A tyrosine on one of the target's helices is the landmark of this site: the starting nanobody leans on it with two different loops and also hydrogen-bonds to it. It belongs to a tyrosine-rich face of a Sel1 repeat family protein from Gammaproteobacteria, shown here as what may be a single domain.

Target sequence: MNQLNNTFSTWLHIAMLVTVSLSFTACVTTSPKMAEELQLGKRNFEAGYYKRAFQTLLPLAAAGKAEAEYAVGYMYYYGYGVAQDTDTGRFWINKAAEQKYPPAIKALQLMDQQANPAYRAKQQMELITPGVT

Starting nanobody: QVQLVESGGGLVQAGGSLRLSCAASGFNFSVWRMEWYRQAPGKEREGVASISSSGHGTRYADSVKGRFTISRDNAKNTVYLQMNSLKPEDTAVYYCNVAQKLPPPFGRDYWGQGTQVTVSA

Backbone model:
Amino acid sequence: MNQLNNTFSTWLHIAMLVTVSLSFTACVTTSPKMAEELQLGKRNFEAGYYKRAFQTLLPLAAAGKAEAEYAVGYMYYYGYGVAQDTDTGRFWINKAAEQKYPPAIKALQLMDQQANPAYRAKQQMELITPGVT
Amino acid sequence: QVQLVESGGGLVQAGGSLRLSCAASGFNFSVWRMEWYRQAPGKEREGVASISSSGHGTRYADSVKGRFTISRDNAKNTVYLQMNSLKPEDTAVYYCNVAQKLPPPFGRDYWGQGTQVTVSA
Repeated sequence: MNQLNNTFSTWLHIAMLVTVSLSFTACVTTSPKMAEELQLGKRNFEAGYYKRAFQTLLPLAAAGKAEAEYAVGYMYYYGYGVAQDTDTGRFWINKAAEQKYPPAIKALQLMDQQANPAYRAKQQMELITPGVT
Repeated sequence: QVQLVESGGGLVQAGGSLRLSCAASGFNFSVWRMEWYRQAPGKEREGVASISSSGHGTRYADSVKGRFTISRDNAKNTVYLQMNSLKPEDTAVYYCNVAQKLPPPFGRDYWGQGTQVTVSA
């Protein structure tokens, strides 16, 4: 009885301390590595090393980082560091927009406008010189 | 790194001509529609001319039709704007960029320094 009660009480104190420490430590340990890799991908993208940027950002996008999802989607859409694939680009941009990432929401609006026949007809009427298409 | 370098601006009298150049690097230039924009003091940036990736499809703002000609050389990664019959209202900083595009990643709009065109009466 006493050994079982002491073991149970010790387990409860250890579990509470471990729970608090684990929660605090888990937040700290999971953030720095992903943040470093995101900064590396960002720096490579800004420097024009698009294949490196894509290789760094793709795993972060797969892990659900909205900024990386948008960047990978953008890179697919335009063919930066990867063969151009607008459908795959839209897939990743949509994942970022589902997380309410503002550039991705704006990007979907722009892509939907480009797909709208009425909008394209109006844009062509305003912009097209008849002899140049 | 993406770079857009505009050049060829200057001071010219009304009725004169200038040819602008835009040298592009750091992206796949030859597959993109390119545009020229301008921004006069106190005004918003506006589109001026647009050219398809092949160079065969062109569009112009009404204010410049018949006076301006956009062209490109994909071997040199360069887009040009020939400006004839210049008017004082053409006075602006001129910029090139990829045609209306999705917001760039990481929150930065990339514009070149532009090239100043000043048309005196």

All structures and outcomes here are computed predictions, and none comes from an assay. Numbering is sequential along each chain, with no antibody scheme applied.

That tyrosine is the target's Tyr78, touched by binder Trp32 in CDR1 and Leu102 in CDR3. Further along CDR3, Pro103, Pro105 and Phe106 also lie against the target's helices. Each mutant is compared with the parent, meaning the best design so far, and every swap is in the binder.

## Mutant 1: positions 101 and 102

Lys101→Asp with Leu102→Glu, against the parent: predicted worse. In this CDR3 pair, Lys101 only grazes the target, but Leu102 nestles among target Tyr74, Tyr77, Tyr78, Ala107, Leu110 and Met111. The mutant has no reliable docked structure. Burying a carboxylate in that greasy pocket is a plausible cause, though the aspartate may contribute.

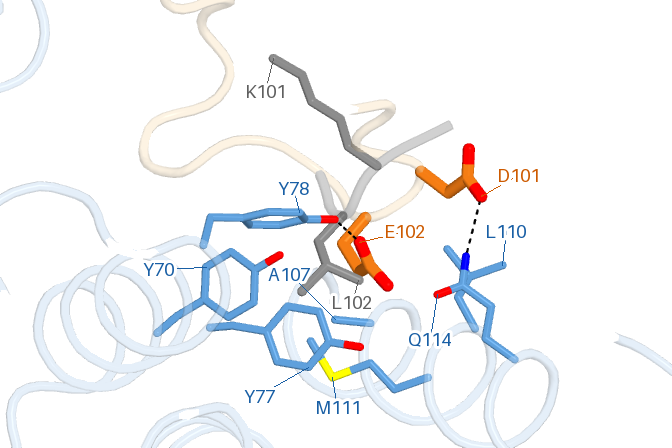
Leu102→Glu and Lys101→Asp near target Tyr77, Tyr78 and Met111, with old side chains gray, new ones orange and target residues blue. In every panel, a dashed line is a polar contact in that particular model; a bond that most other predictions lack is treated as absent in the text.

## Mutant 2: positions 26 and 28

Gly26→Asn plus Asn28→Pro in CDR1 is likely on par with the parent. Position 26 goes from brushing target Tyr50 to brushing Ala47 and Gly48. Pro28 rests on that tyrosine, where Asn28 had no lasting partner, while binder Arg59 loses target Ile128. These small changes may simply cancel.

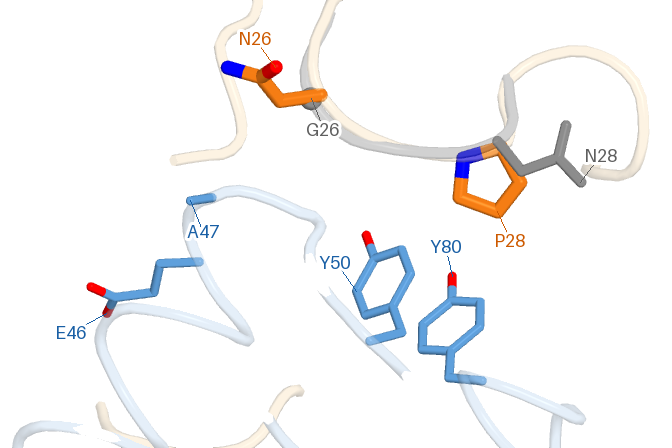
Asn28→Pro and Gly26→Asn near target Ala47 and Tyr50, with the old binder laid onto the new pose.

## Mutant 3: positions 27 and 28

With Phe27→Ile and Asn28→Val in place, the nanobody is predicted to bind as before. The Phe27 contact with target Tyr80 disappears, and neither branched side chain finds a steady partner. Binder Arg59 also leaves target Leu127 and Ile128, so these contacts seem to carry little weight.

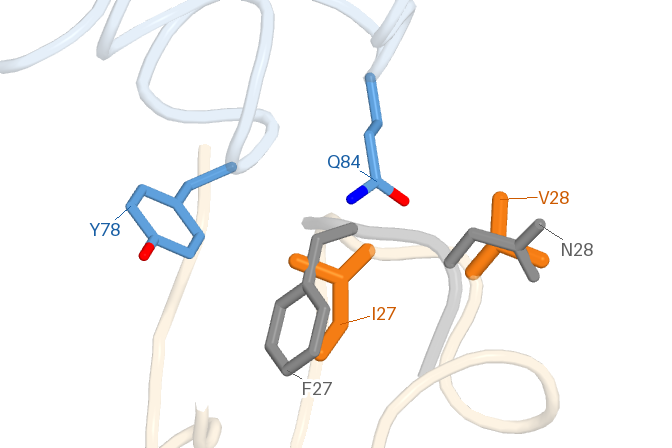
Asn28→Val and Phe27→Ile with target Tyr78 and Gln84, the old binder overlaid on the new pose.

## Mutant 4: positions 26, 27 and 110

Next are Gly26→Tyr, Phe27→Asn and Tyr110→Thr, and predicted binding is essentially unaffected. The nanobody shifts, and none of the new residues holds on to the target. Gone are the Phe27 contact with target Tyr80, the light touch of CDR3's Tyr110 on target Glu46, and Trp32's packing on target Tyr78. The untouched CDR3 tip presumably does most of the holding.

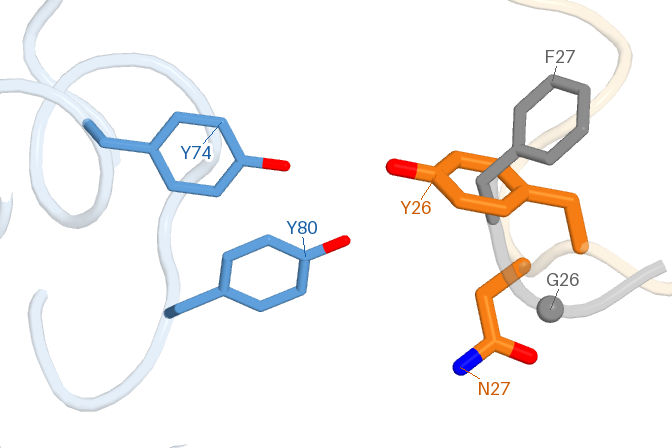
Gly26→Tyr and Phe27→Asn with target Tyr74 and Tyr80, the old binder overlaid on the new pose.

## Mutant 5: positions 27 and 104

Upon Phe27→Leu and Pro104→Val, the modelled complex forms about as readily. The pose moves, and Leu27 skims target Glu46 instead of resting on Tyr80. In CDR3, Pro104 only brushed target Tyr70 and Tyr74, and valine does much the same while also grazing Phe45. The proline ring looks dispensable here.

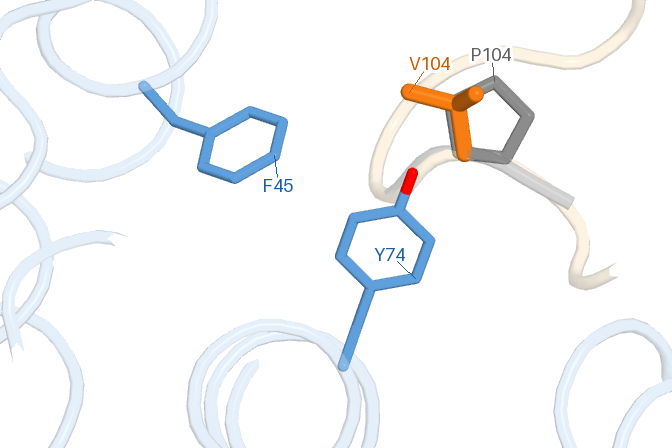
Pro104→Val beside target Phe45 and Tyr74.

## Mutant 6: positions 27, 102 and 105

Versus the parent, Phe27→Trp, Leu102→Val and Pro105→Val together are expected to bind equally well. Trp27 lies on target Gln84 instead of Tyr80. The shorter Val102 no longer reaches target Tyr77 or Leu110, but keeps the rest of the pocket and the backbone hydrogen bond to Tyr78. Val105 inherits proline's seat on target Phe45, Tyr70, Ala71 and Tyr74. Both CDR3 sites apparently tolerate a compact hydrophobic substitute.

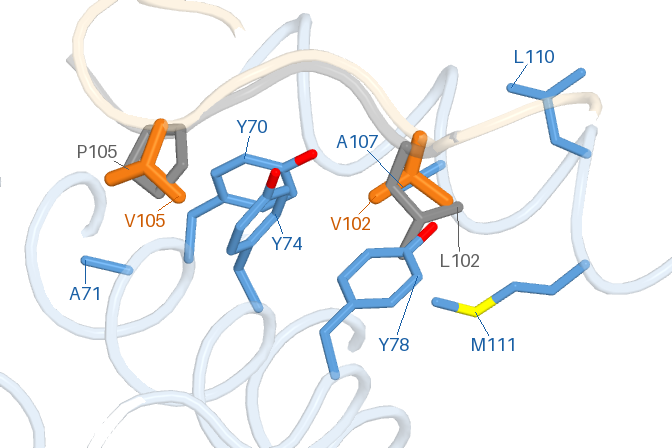
Leu102→Val and Pro105→Val among target Tyr70, Tyr74, Tyr78 and Met111.

## Mutant 7: positions 102, 106 and 108

Leu102→Gly, Phe106→Gly and Arg108→Met, compared with the parent: computed to be worse. Arg108 only brushed target Glu46, but Leu102 filled its pocket and Phe106 lay against target Lys42, Phe45, Leu57, Glu67 and Ala71. No dependable pose emerges. Removing both large side chains probably costs buried surface and loosens the loop, though the swaps cannot be weighed separately.

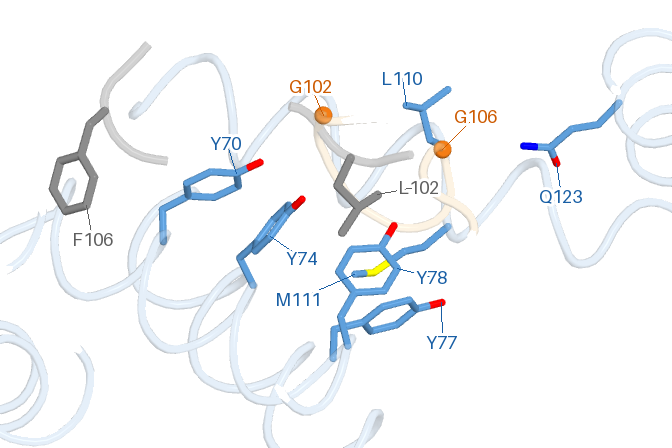
Leu102→Gly and Phe106→Gly, with target Tyr70, Tyr74, Tyr78 and Met111.

## Mutant 8: positions 28 and 104

Asn28→Tyr with Pro104→Phe gives a binder that is likely level with the parent. In a shifted pose, the formerly idle position 28 packs on target Tyr50 and hydrogen-bonds to it through the backbone, and Phe104 settles on target Tyr74. Meanwhile binder Phe27 loses target Tyr80, and Arg59 loses Ile128. The added rings may only be trading one contact for another.

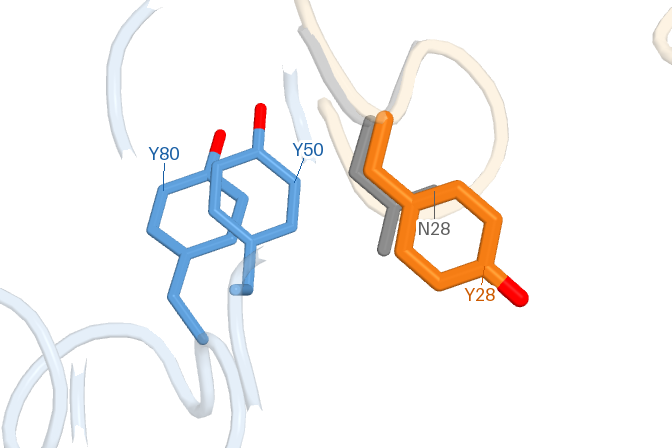
Asn28→Tyr with target Tyr50 and Tyr80, the old binder overlaid on the new pose.

## Mutant 9: positions 101, 102 and 106

Once Lys101→Leu, Leu102→Phe and Phe106→Arg are made, the nanobody is predicted to bind more loosely. The Leu102 and Phe106 contacts give way to a complex that cannot be placed with confidence. A rigid ring may crowd the pocket at 102, and arginine would bring positive charge beside target Lys42. Either could be responsible, as could losing Lys101.

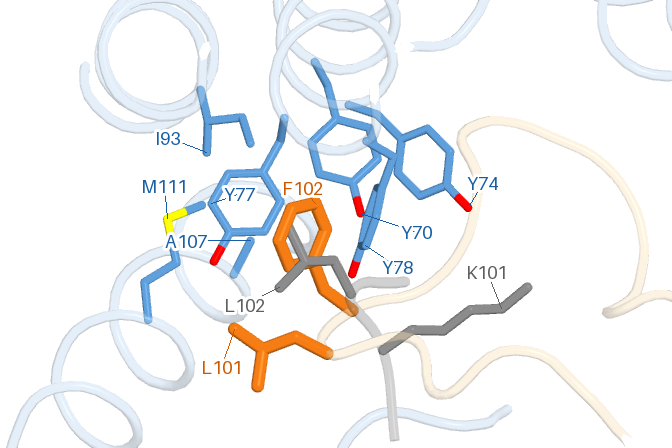
Leu102→Phe and Lys101→Leu near target Tyr74, Tyr77, Tyr78 and Ile93.

## Mutant 10: positions 26 and 104

Here the swaps are Gly26→Tyr and Pro104→Gly, and predicted binding is greatly enhanced. The nanobody repositions: where Gly26 skimmed target Tyr50, Tyr26 packs on target Tyr80, joined by framework Gln3. Gly104 brushes target Tyr70 and Tyr74 just as proline did.

Tyr26 found no partner in mutant 4, so it is no automatic gain. Glycine may give CDR3 a freedom that proline, valine and phenylalanine do not, letting CDR1 settle, but neither swap is tested alone. Both go into the new parent.

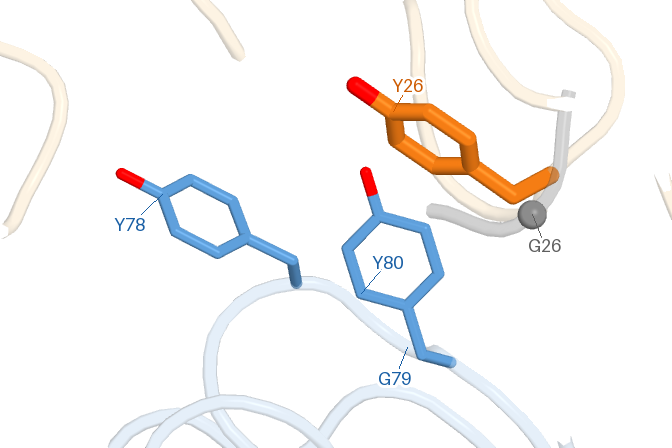
Gly26→Tyr beside target Tyr78, Gly79 and Tyr80, the old binder overlaid on the new pose.

## Mutant 11: positions 28 and 110

Upon Asn28→Phe and Tyr110→Lys, the complex is expected to form less readily. In the new parent's pose, Asn28 hydrogen-bonds to target Gln84 and Tyr110 packs on target Phe45 and Glu46. Phe28 can only lean on the glutamine. Lys110 keeps Phe45 but trades Glu46 for packing and a hydrogen bond with target Tyr50. The lost amide pairing, or a charge among aromatic rings, could explain the drop.

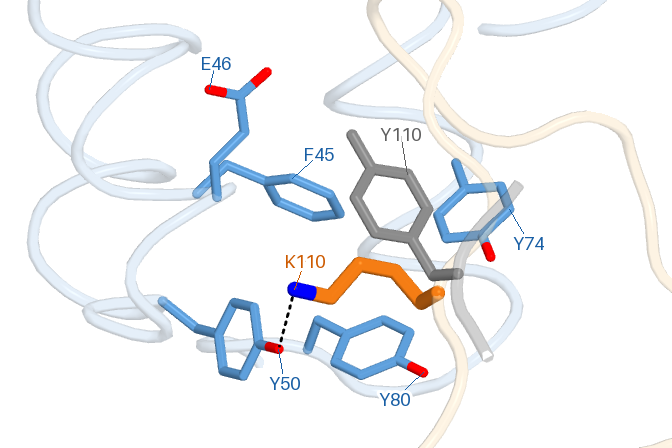
Tyr110→Lys among target Phe45, Glu46 and Tyr50.

## Mutant 12: positions 46, 102 and 106

Versus the parent, Glu46→Asp, Leu102→Met and Phe106→Tyr together are predicted to bind better. The binder's framework position 46 stays clear of the target. Met102 gives up target Leu110 but reaches Ile93, as a flexible, unbranched chain might, and keeps its backbone bond to Tyr78. Tyr106 holds target Lys42, Phe45 and Glu67 while exchanging Leu57 and Ala71 for Glu46; its hydroxyl may suit those charged neighbours.

Binder Lys101 also gains a hydrogen bond to target Tyr80, while some packing by Arg59, Pro103 and Tyr110 is lost. All three swaps are carried forward, with the credit unassigned.

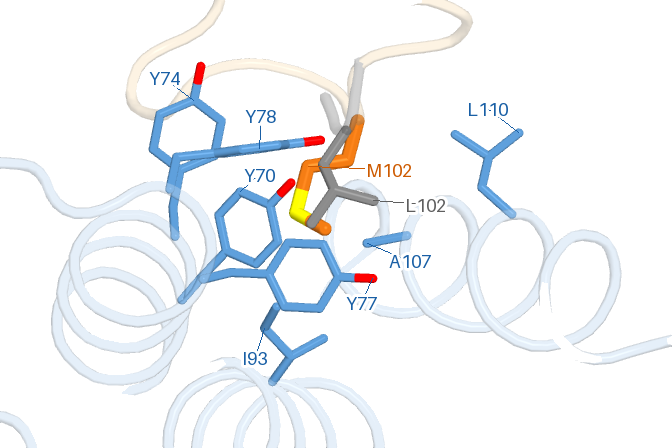
Leu102→Met among target Tyr74, Tyr77, Tyr78 and Ile93.

## Mutant 13: positions 27, 106 and 108

Phe27→Asn, Tyr106→Phe and Arg108→His, set against the parent: predicted equivalent. Position 27 leaves target Tyr78 and makes a backbone hydrogen bond to Gln84, which binder Asn28 also engages. His108 adds a hydrogen bond to target Glu46, where arginine only packed. Phe106 regains target Leu57 and Ala71 but drops Glu46. Gains and losses could be masking each other, and the parent stays.

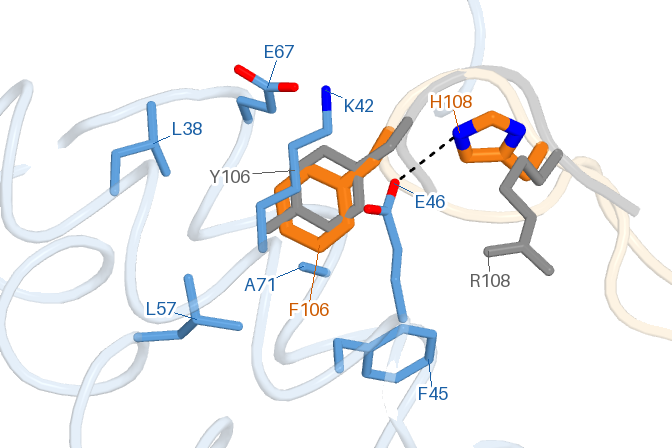
Tyr106→Phe and Arg108→His near target Lys42, Phe45, Glu46 and Leu57.

## Mutant 14: positions 27, 46 and 106

Phe27→Trp, Asp46→His and Tyr106→Gln make what is likely a poorer binder than the parent. Trp27 adds target Tyr80 and a hydrogen bond to Tyr78's backbone, and His46 remains out of contact. Gln106 keeps target Lys42 and Glu46 but loses Phe45 and Glu67, and binder Tyr110 also leaves Phe45. Uncovering that ring may outweigh the gains, which include binder Lys101 bonding to target Tyr74.

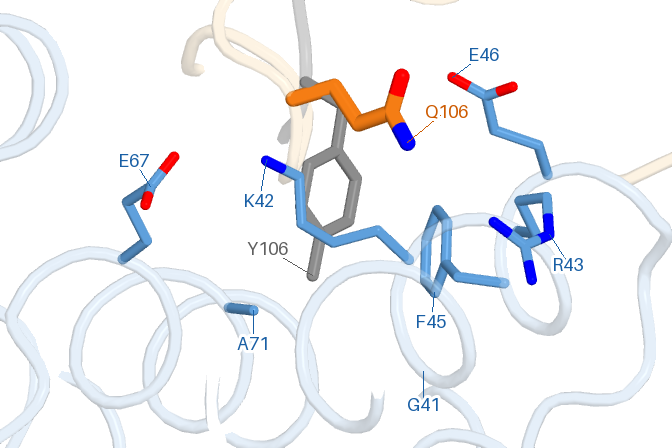
Tyr106→Gln near target Lys42, Phe45, Glu46 and Glu67.

## Mutant 15: positions 98 and 106

With Val98→Leu and Tyr106→Asp, the nanobody is predicted to bind far more loosely. Val98, at the base of CDR3, packed on target Tyr78, and Tyr106 covered target Phe45. The mutant yields no trustworthy pose. Aspartate removes the ring and puts negative charge near target Glu46 and Glu67, a likely problem, although the larger Leu98 could also crowd the interface.

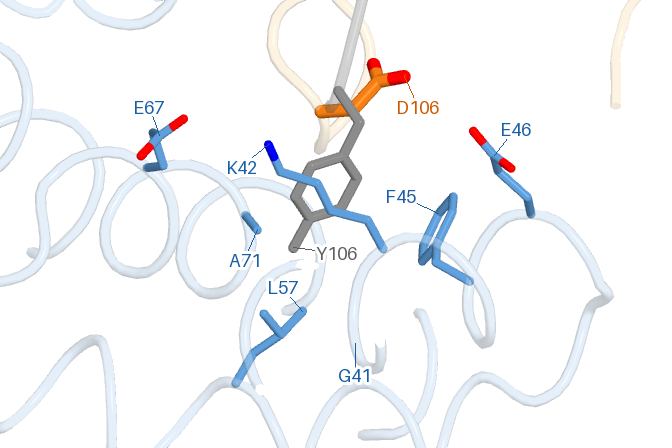
Tyr106→Asp near target Phe45, Glu46 and Glu67.

## Mutant 16: positions 47 and 110

Now take Gly47→Gln and Tyr110→Ile, which leave computed binding about where it was. Framework position 47 has no steady target contact either way. Ile110 keeps target Phe45 and adds Tyr50, Tyr74 and Tyr80, while binder Gln3 loses Tyr50. A nonpolar side chain seems acceptable among these rings, but touching more of them brings no evident gain.

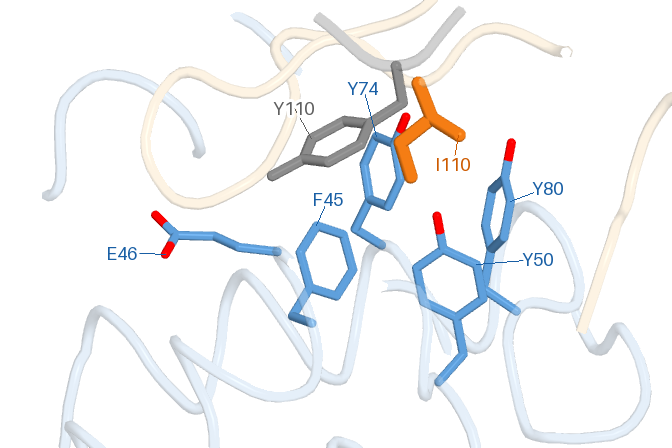
Tyr110→Ile among target Phe45, Tyr50, Tyr74 and Tyr80.

## Mutant 17: positions 27 and 108

Upon Phe27→Asn and Arg108→His, the complex is predicted to form more readily. Asn27 leaves target Tyr78 to binder Tyr26 and pairs with target Gln84, each residue's backbone taking part in hydrogen bonds. Asn28 bonds to Gln84 too, and His108 adds a hydrogen bond to its packing on target Glu46. These polar links seem to outweigh binder Gln3 losing target Tyr50 and Trp32 losing Thr86.

Both swaps join the parent. Mutant 13 differs only in having Phe106 and showed no gain, which points to tyrosine as the better ring in this background.

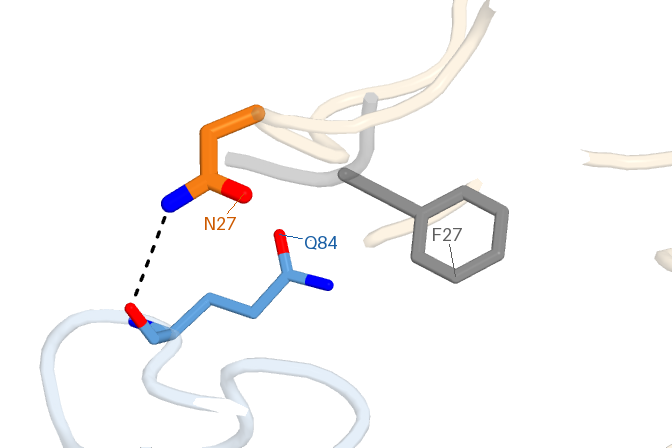
Phe27→Asn beside target Gln84, the old binder overlaid on the new pose.

## Mutant 18: positions 102 and 106

Versus the parent, Met102→Leu with Tyr106→Phe is predicted to bind far worse. Leu102 trades target Ile93 for Leu110, and Phe106 adds target Leu57 and Glu67. Elsewhere, binder Pro105 loses target Tyr70 and His108 stops packing on Glu46, while Lys101, Pro103 and Tyr110 gain contacts. The contacts alone do not explain so large a drop. Read alongside mutants 13 and 17, it suggests that both Met102 and Tyr106 matter here.

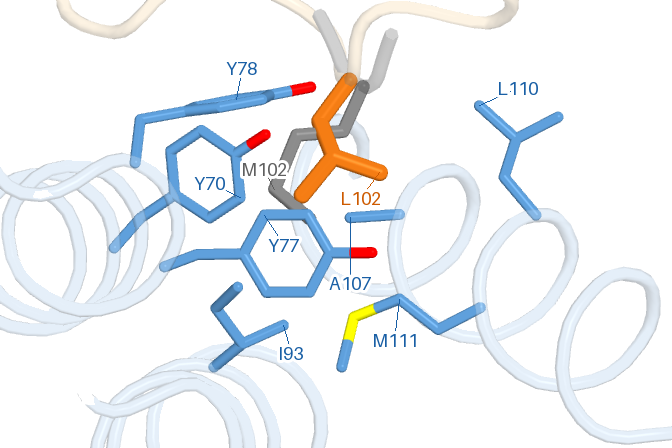
Met102→Leu among target Tyr78, Ile93, Leu110 and Met111.

## What this target wants

The best design overall is mutant 17, predicted to bind far better than the start. It carries Gly26→Tyr, Phe27→Asn, Glu46→Asp, Leu102→Met, Pro104→Gly, Phe106→Tyr and Arg108→His.

Final nanobody: QVQLVESGGGLVQAGGSLRLSCAASYNNFSVWRMEWYRQAPGKERDGVASISSSGHGTRYADSVKGRFTISRDNAKNTVYLQMNSLKPEDTAVYYCNVAQKMPGPYGHDYWGQGTQVTVSA

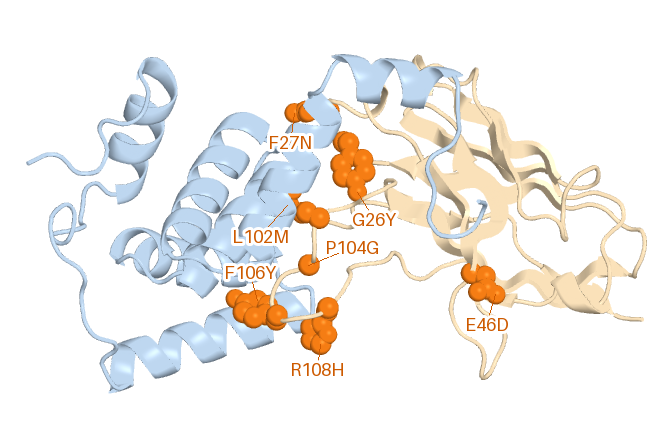
The whole final complex, target pale blue and binder pale orange, with side chains that differ from the start as orange spheres.

The predictions favor an interface built around CDR3. Binder position 102 wants an aliphatic side chain, preferably methionine, in the pocket lined by target Tyr74, Tyr77, Tyr78 and Ile93. Position 106 wants a ring, preferably tyrosine, against target Lys42 and Phe45. Between them, the favored loop has glycine at 104 and a compact hydrophobic residue at 105. Histidine at 108 can bond to target Glu46, and 110 accepts tyrosine or isoleucine.

In CDR1, the models favor Tyr26 on target Tyr78, with Asn27 and Asn28 bonding to target Gln84, though these preferences depend on the pose. Binder Ser53 and Ser54 in CDR2 also bond to target Gln124, but their contribution is untested.

Avoid charge or glycine at 102 and 106, and keep the ring at 106: every such mutant is predicted worse, although each carries other swaps. Extra hydrophobic contact around the rim is not, by itself, expected to help.